Designing a minibinder against aspartate kinase

How does a small protein hold on to a surface that is both charged and oily? The site on this aspartate kinase from Flavobacteriales is a lysine-rich helix, with an aspartate, a methionine and a phenylalanine along it and a strand beside it. A binder must satisfy the charges, which water already solvates well, while covering the nonpolar patches. All structures and binding effects here are model predictions, and experiments might show something different.

Target sequence: MDQKTITLNKGEYVFCSIKDINDINMIDIVSSFKESEGYSIIISKEEAIKNSLHFYFVSAWITLEINSSLDSIGLTSAFSKELTEAGISCNVLAGYHHDHIFVPYHKKAKAMKILGDLFTSKK

Starting binder sequence: SLSPEEKAKKFRELAKGRKKELEAILKSGKKIDLEEIDEAKEAADEVVDFYDDLKEEKEEDPSFEFSQKDLELMEASMDDFLKVYEQFMAKASQ

The predicted pose of the binder on its target:
């Protein structure tokens, strides 16, 4: 069957800043990025609360299950632009296998609709 | 005039119905034509708009409360529909 799709991952995710990466169980961390202030991490809302971590908003995690020539023509950039034009903020994370997009949780349905529409956009 | 429970049920029925329509086309194995793409986009608009309207009504009326069970079922129905929609649109793009 087709492997190319856009996946809405289950759950609620938050961005937190921590000083020591060892304070959080690595298996619970979705992503970490070293900054001068410490580590920027993405973690489930549930785990963040369990670890008494501070966060400002809740995100939905979308994975671009796409690894074709569409990636070479700026697909992630086009997706980000369409979301922004619809008033939906997003954070893009580049993974080894896929790019990922995080949007406000309350906007997840509209974001997924917009991203799906782009599969059949005509130029 | 409908209660939150009744609106939650109507949403789940709509989302499930539209999901089944798209699944039937996917299972047919036929190439998806332009009319089917337009119909899928319209169905997704209808489902997403209903979902968003319910979320807005809850914010605008403090007495409009969904039970925790209804919230969970609404979210599951929305997610299930979206999964099929993305598969449909990806196949349609081929």
């Amino acid at each position: 069957m087709d492997q190319k799709t856009i996946t809405l991952n289950k759950g609620e995710y938050v961005f937190c800043s921590i000083k020591d990466i060892n304070d959080i169980n690595m298996i619970d961390i979705v992503s970490s990025f070293k900054e001068s202030e410490g580590y920027s991490i993405i973690i489930s809302k549930e785990e963040a609360i369990k670890n008494s971590l501070h966060f400002y908003f809740v995100s939905a995690w979308i994975t671009l299950e796409i690894n074709s020539s569409l990636d070479s023509i700026g697909l992630t950039s086009a997706f980000s632009k369409e979301l922004t034009e619809a008033g939906i903020s997003c954070n893009v994370l580049a993974g080894y296998h896929h790019d990922h997009i995080f949007v406000p949780y309350h906007k997840k349905a509209k974001a997924m609709k917009i991203l799906g529409d782009l599969f059949t956009s005509k130029k | 005039s409908l209660s939150p429970e009744e609106k939650a049920k109507k949403f789940r029925e709509l989302a499930k119905g539209r999901k089944k329509e798209l699944e039937a086309i996917l299972k047919s194995g036929k190439k998806i034509d332009l009319e089917e793409i337009d119909e899928a986009k319209e169905a997704a608009d209808e489902v997403v708009d209903f979902y968003d309207d319910l979320k807005e009504e809850k914010e605008e009326d403090p007495s409009f409360e969904f039970s925790q069970k209804d919230l969970e079922l609404m979210e599951a129905s929305m997610d299930d529909f979206l999964k099929v929609y993305e598969q449909f649109m990806a196949k349609a793009s081929q």

The binder begins with its second and third helices against the site. The second runs past the target's A109, K110, K113, D117 and T120. The third offers E75 and D79 to the target's K108, then crosses M112, F119 and the strand residues T5 and I6. Every substitution below is made in the binder, on the running best.

1. What happens if A44Y puts a large ring in the second helix? Predicted binding is greatly reduced, and the model cannot place the binder reliably. A44 rests its methyl group against the target's K113, so there is probably too little room for tyrosine.

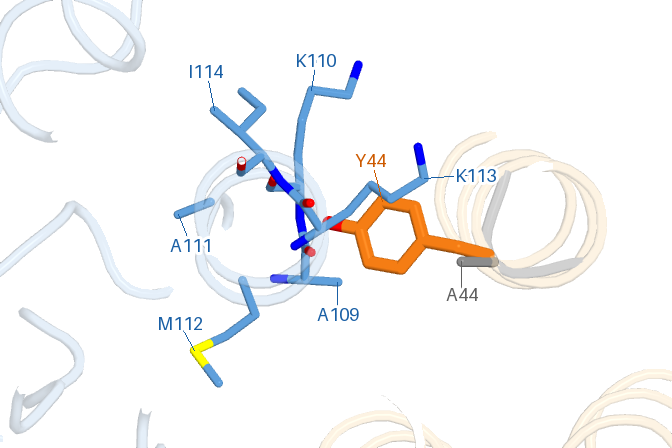
A44Y overlaid on the earlier pose near target residues A109 to I114, with the old side chain gray, the new one orange and the target's residues blue. Dashes in these pictures mark polar contacts in a single prediction; some don't hold up in repeat predictions, and the text doesn't count them.

2. And if A44G removes that side chain instead? Predicted binding is improved. Glycine only grazes the target's K113, but the backbone of the binder's K41 gains a hydrogen bond to that lysine. The third helix gives up some contact with the target's G116 and F119. Read alongside the tyrosine, this suggests that K113 needs space here. A44G is carried forward.

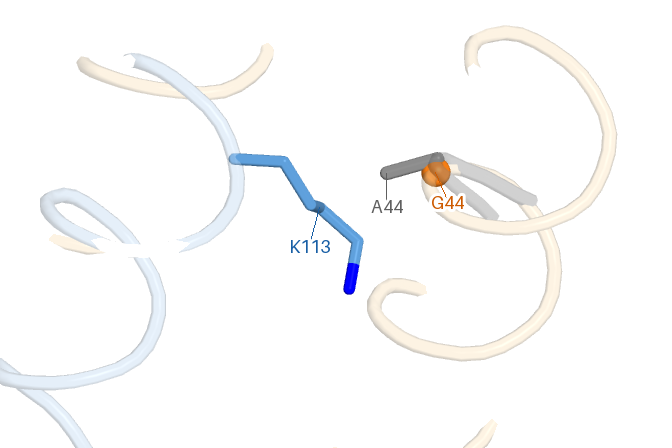
A44G beside the target's K113.

3. What does D52Y do further along the same helix? It sharply reduces predicted binding. The aspartate only brushes the target's H106, A109 and K110, whereas tyrosine lies against them and hydrogen bonds to the H106 backbone. Meanwhile the binder's V48 shifts from A109 toward K113, its Y51 leaves A109, and its D45 stops nestling against K113. Those losses may outweigh the new contacts, though the contacts alone do not explain so large a drop.

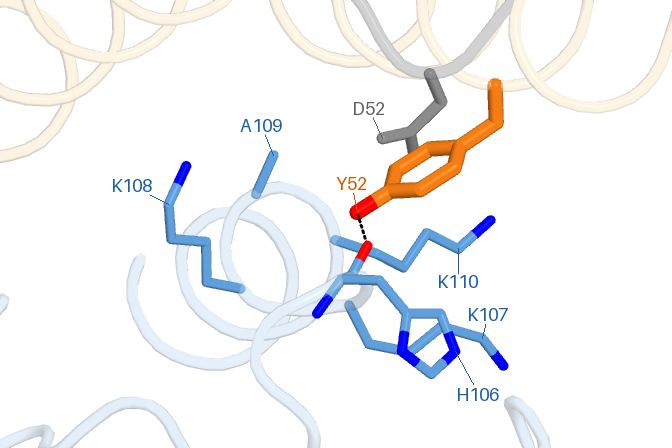
D52Y with target residues H106 to K110.

4. How does V48M/Y85E/A90I fare? Predicted binding is much reduced, with no dependable pose. In the running best, V48 touches the target's A109 and K110, Y85 leans on K113 and hydrogen bonds to D117, and A90 meets T5. Glutamate at 85 would remove the ring and bring a negative charge near D117, a plausible cost, but this round cannot separate the substitutions.

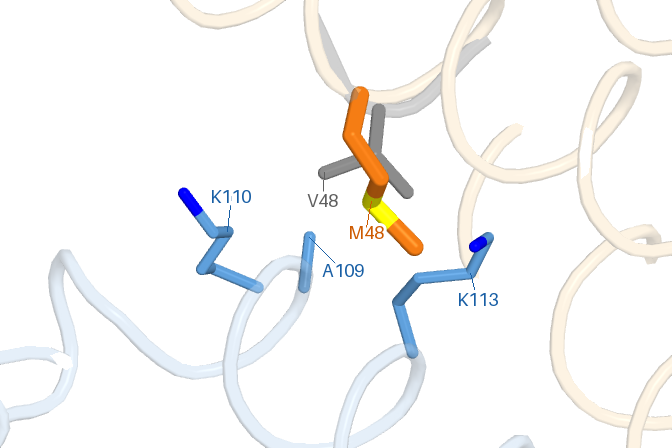
V48M superimposed on the earlier pose, with the target's A109, K110 and K113.

5. Does D33T, in a binder loop, make a difference? Predicted binding is essentially unchanged. Neither aspartate nor threonine keeps in touch with the target, which probably explains why the lost charge matters so little. D33 stays.

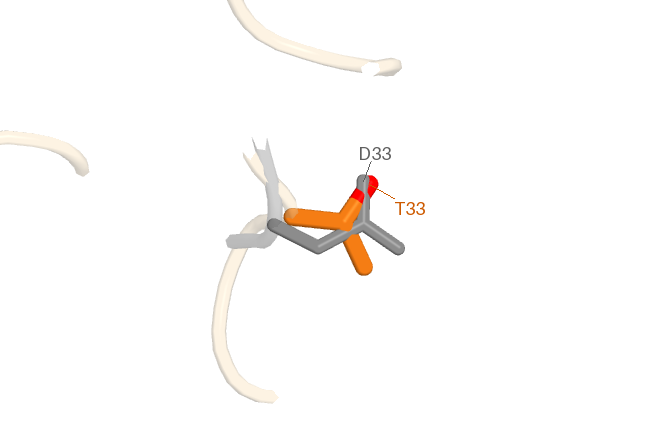
D33T, with no target residue near enough to draw.

6. What follows when E75L trades a charge for a hydrocarbon? Predicted binding is strongly reduced, and no trustworthy complex emerges. E75 forms a salt bridge with the target's K108, which leucine cannot do. The binder's D79 pairs with the same lysine, but apparently does not suffice alone.

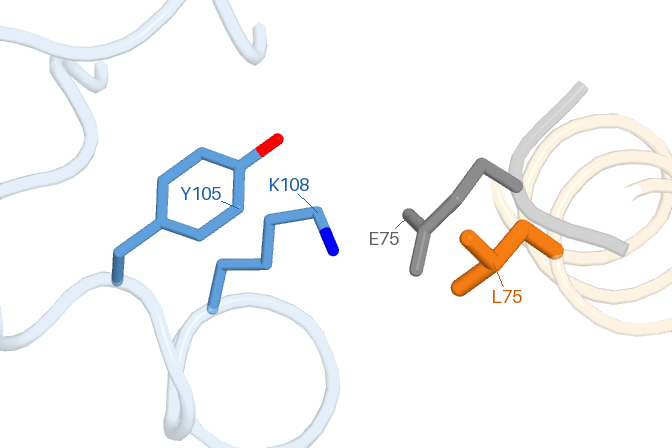
E75L near the target's Y105 and K108.

7. What about adding a charge with Q87K? The model leaves binding about unchanged. Glutamine and lysine both just skim the target's T5, and the binder's E86 loses its contact with I6 at no evident cost. Position 87 seems peripheral, and the glutamine is retained.

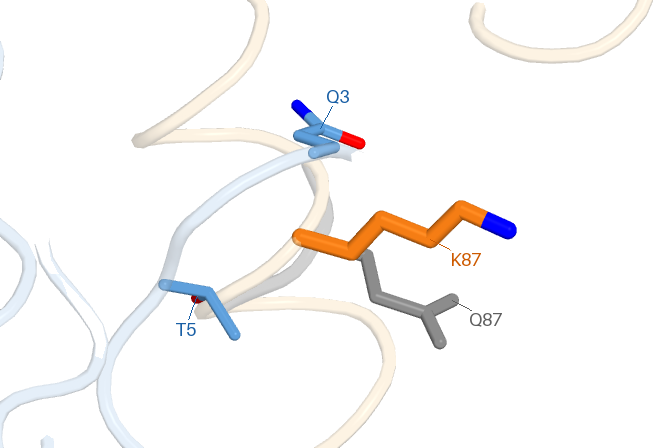
Q87K near the target's Q3 and T5.

8. Where does Y51D/Q87N/S93W take the design? Predicted binding is greatly reduced, and the pose becomes uncertain. In the running best, Y51 hydrogen bonds to the target's K108 and covers A109, Q87 skims T5, and S93 sits against F119. Aspartate would uncover A109 and tryptophan might crowd F119, but neither explanation is tested alone.

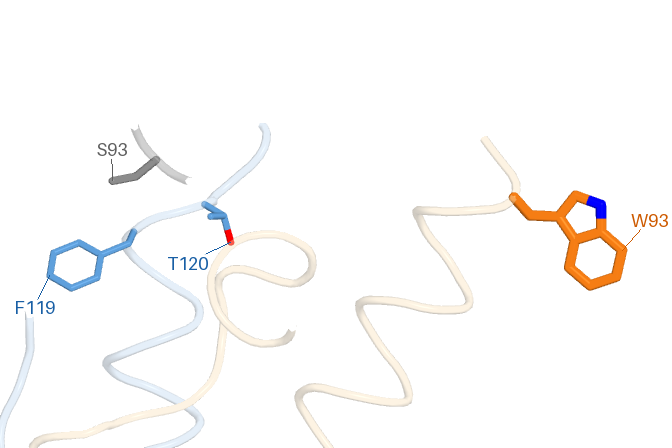
S93W laid onto the earlier pose beside the target's F119 and T120.

9. What comes of I37L/K41L/E86D? A large reduction in predicted binding, without a credible arrangement of the chains. I37 touches the target's T120, while K41 lies along D117 and hydrogen bonds to T120 and, through its backbone, K113. E86 rests against I6 and M112. Leucine at 41 lacks the lysine's polar tip, and aspartate at 86 draws its charge inward on a shorter chain. Either could contribute.

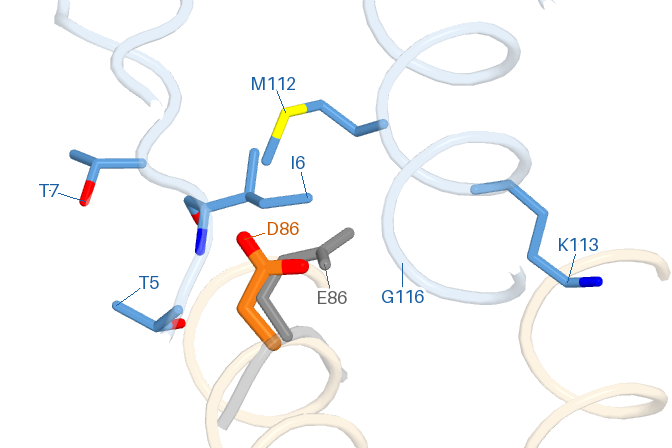
E86D on the earlier pose, with target residues including I6, M112 and G116.

10. What is the effect of D45P/E86Q/Q87I? Predicted binding is heavily reduced, and the model finds no convincing fit. D45 makes a salt bridge with the target's K113, despite lying near the like-charged D117. Proline would remove that bridge and tends to distort helices. It is a reasonable suspect, though the changes at 86, against I6 and M112, and at 87, near T5, cannot be cleared.

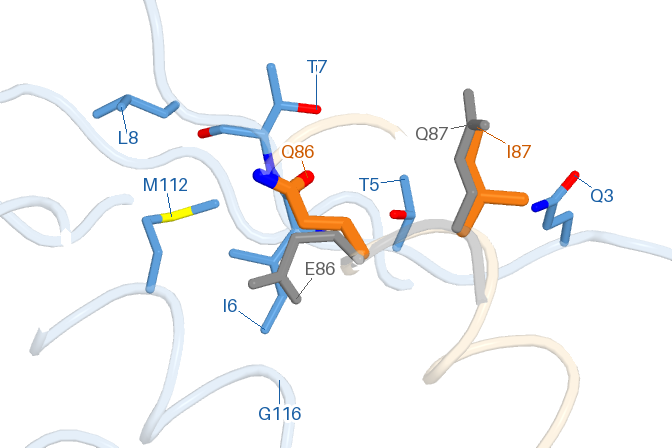
E86Q/Q87I overlaid on the earlier pose, with target residues including T5, I6 and M112.

11. How do D52Y/K55L/E86I behave together? Predicted binding is improved, and all three are carried forward. Where aspartate made only glancing contact, Y52 lies against the target's A109 and K110 and hydrogen bonds to their backbone and that of H106. I86 meets I6 and M112 as glutamate did, but with a hydrocarbon better suited to those nonpolar neighbors. Position 55 has no lasting target contact before or after. The binder's E75 also gains a hydrogen bond to Y105 and settles against K108, while V48, Y51 and D45 shift as in round 3. Since D52Y alone fares poorly, the gain seems to need one or both of its companions, but no single substitution can take the credit.

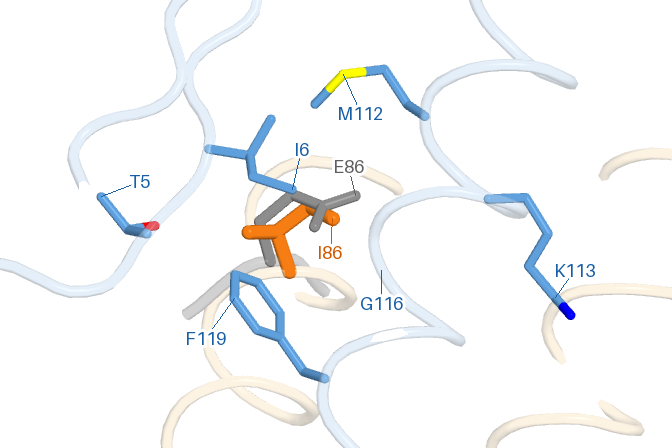
E86I among target residues including I6, M112 and F119.

12. What does K41M/D45R/A92I bring? Modelled binding is sharply reduced, leaving the binder's position in doubt. Methionine cannot reproduce the side-chain hydrogen bond from K41 to the target's T120. Arginine at 45 might suit D117, but would face K113 with a like charge in place of a salt bridge. A92 only brushes T120. The share of each substitution is unknown.

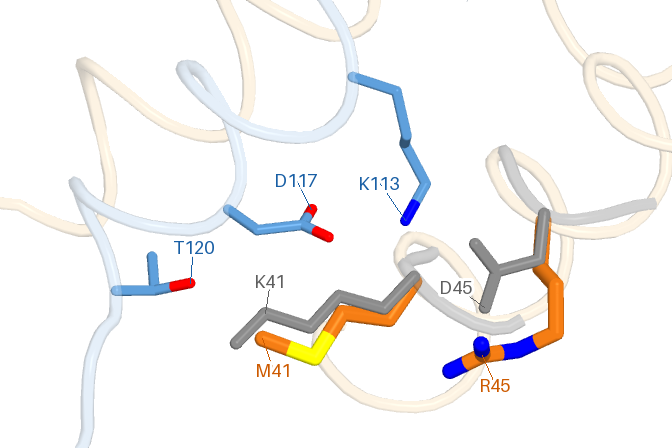
K41M/D45R superimposed on the earlier pose, with the target's K113, D117 and T120.

13. What does K41L do by itself? Predicted binding is again greatly reduced, with no reliable pose, and this time the substitution is isolated. Lysine can run its carbon chain past the target's D117, offer a positive charge nearby and hydrogen bond to T120. Leucine supplies only hydrocarbon, so the reach and polar tip probably matter. This could also account for round 9, although the background differs.

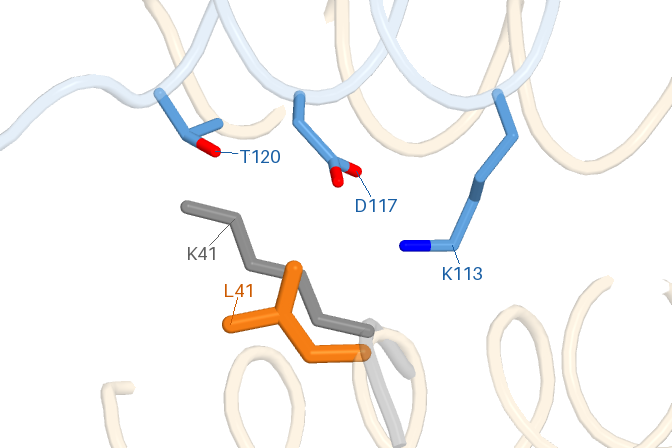
K41L laid onto the earlier pose near the target's K113, D117 and T120.

14. How does the third helix respond to A90G? Predicted binding is about unchanged. Alanine touches the target's F119, whereas glycine only grazes F119 and K4. That methyl group appears to contribute little, and the running best keeps A90.

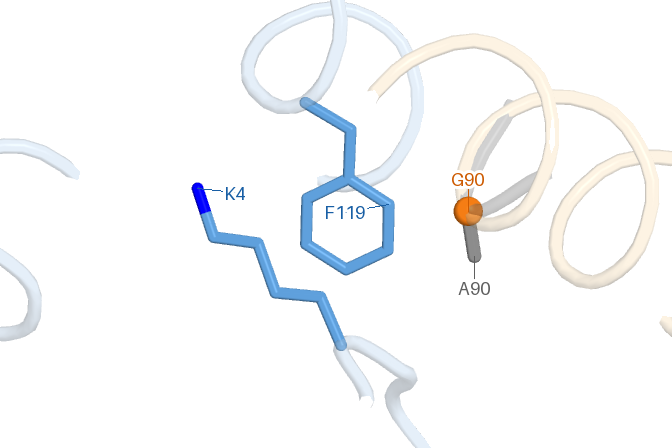
A90G with the target's K4 and F119.

15. Does S93A, one turn further on, alter anything? Binding is effectively unchanged in the prediction. Both small side chains sit against the target's F119, suggesting that the serine hydroxyl is dispensable. The substitution is not adopted.

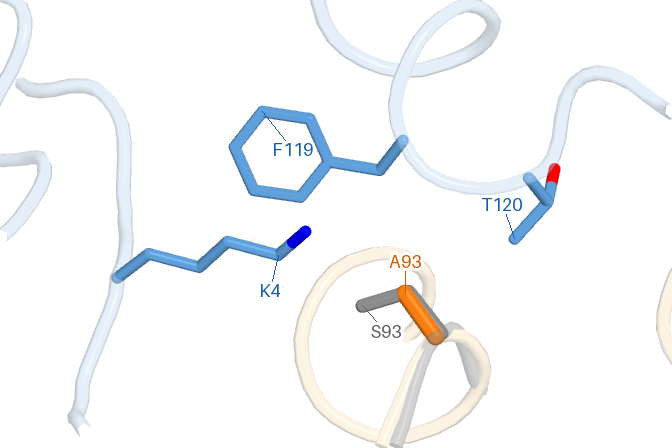
S93A near the target's K4, F119 and T120.

16. What results from K41S/I86W/Q94D? Predicted binding is severely reduced, and the model settles on no clear complex. Serine is probably too short to replace K41 at the target's D117 and T120, and tryptophan may overfill the space I86 occupies against I6 and M112. The terminal Q94 has only a fleeting contact with the target's D2. The round does not distinguish these effects.

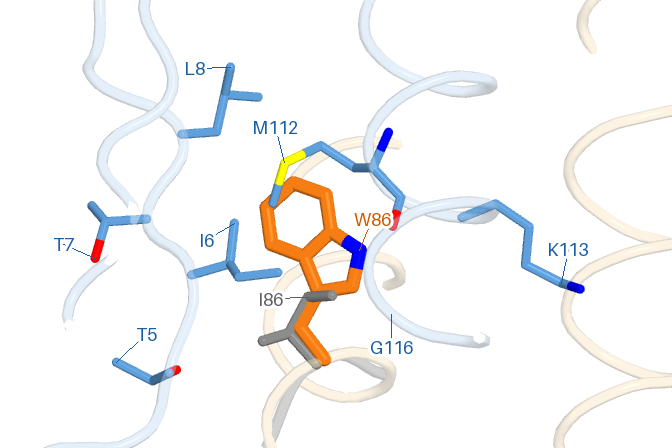
I86W overlaid on the earlier pose, with target residues including I6, M112 and G116.

17. And V48R/Y52R/Q94M? This set greatly reduces predicted binding, with no pose to trust. V48 lies against the target's K110 and K113, and Y52 against A109 and K110. Arginines there would press positive charge onto an already positive surface and remove the tyrosine's ring. Repulsion is a likely explanation, though the change at 94, near D2, comes with them.

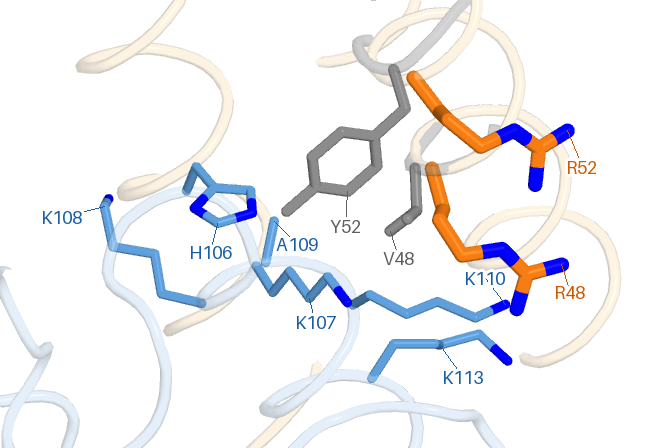
Y52R/V48R on the earlier pose, with target residues H106 to K110 and K113.

18. What happens with the shorter side chains of I37V/K41V/M89T? Predicted binding is much reduced, and the placement is unreliable. I37 and K41 both reach the target's T120, while M89 spans G116, F119 and T120. Shortening them together plausibly leaves this end of the target helix uncovered, although losing K41 might be enough.

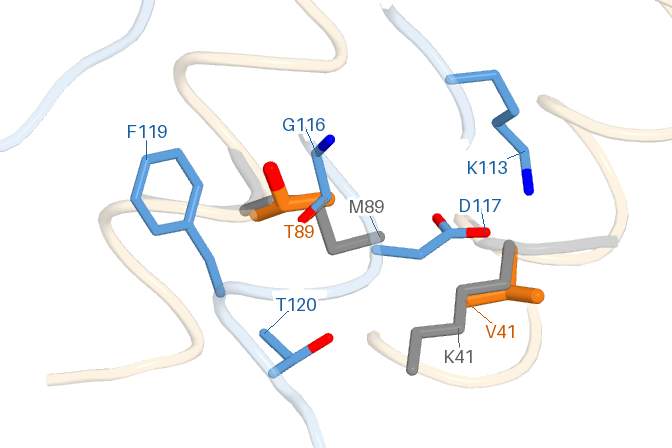
K41V/M89T superimposed on the earlier pose, with the target's K113, G116, D117, F119 and T120.

19. What does A90I do alone? Predicted binding remains roughly unchanged, so A90 stays. Isoleucine keeps the alanine's contact with the target's F119 and adds T5, without a clear benefit. Its tolerance here suggests that the loss in round 4 comes from V48M or Y85E, though the background has since changed.

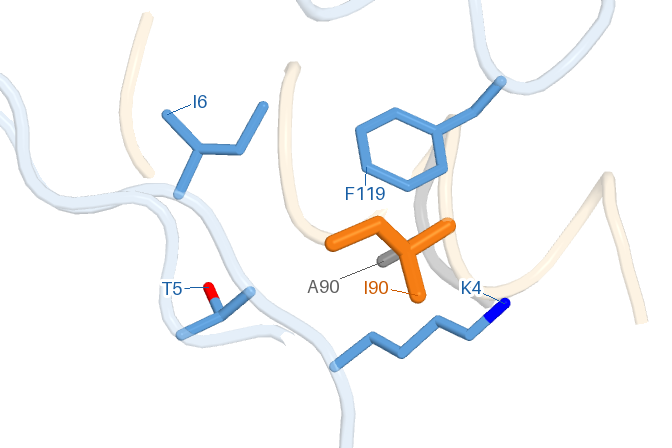
A90I with the target's K4, T5, I6 and F119.

The overall best is the design from round 11, carrying A44G/D52Y/K55L/E86I. Its predicted binding is greatly improved over the start, and its interface is modelled with confidence.

Final binder sequence: SLSPEEKAKKFRELAKGRKKELEAILKSGKKIDLEEIDEAKEAGDEVVDFYYDLLEEKEEDPSFEFSQKDLELMEASMDDFLKVYIQFMAKASQ

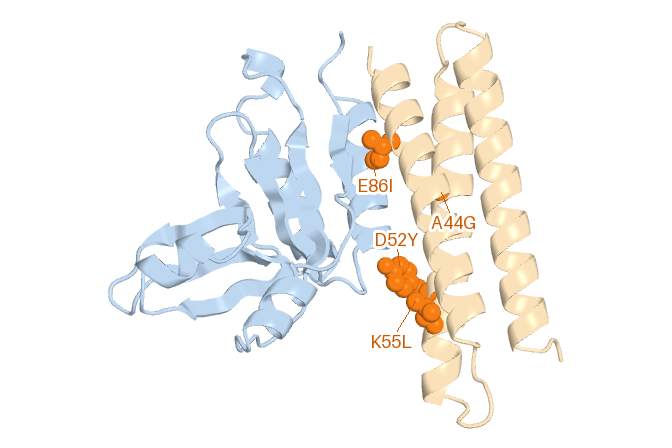
The final complex, with the target pale blue, the binder pale orange and the side chains that differ from the start as orange spheres.

So what does this target want? The predictions favor a binder that answers its charges and leaves room around K113. The clearest evidence is for glutamate at binder position 75, facing the target's K108, lysine at 41, beside D117 and T120, and glycine at 44. Acidic D45 and D79 supply further salt bridges, and Y85 hydrogen bonds to K113 and D117, though none is tested alone.

Around these, the favored design lays the nonpolar I37, V48, M78, L82, I86 and M89 along the target helix, with I86 also reaching the strand. Tyrosine at 52 binds the backbone near A109 in the model, but is favored only in company with L55 and I86. Positions 33, 87, 90 and 93 tolerate the single substitutions tried. The predictions argue against bulk at 44 and against leucine in place of the charges at 41 and 75, and, less certainly, against proline at 45 or arginines facing the target's lysines.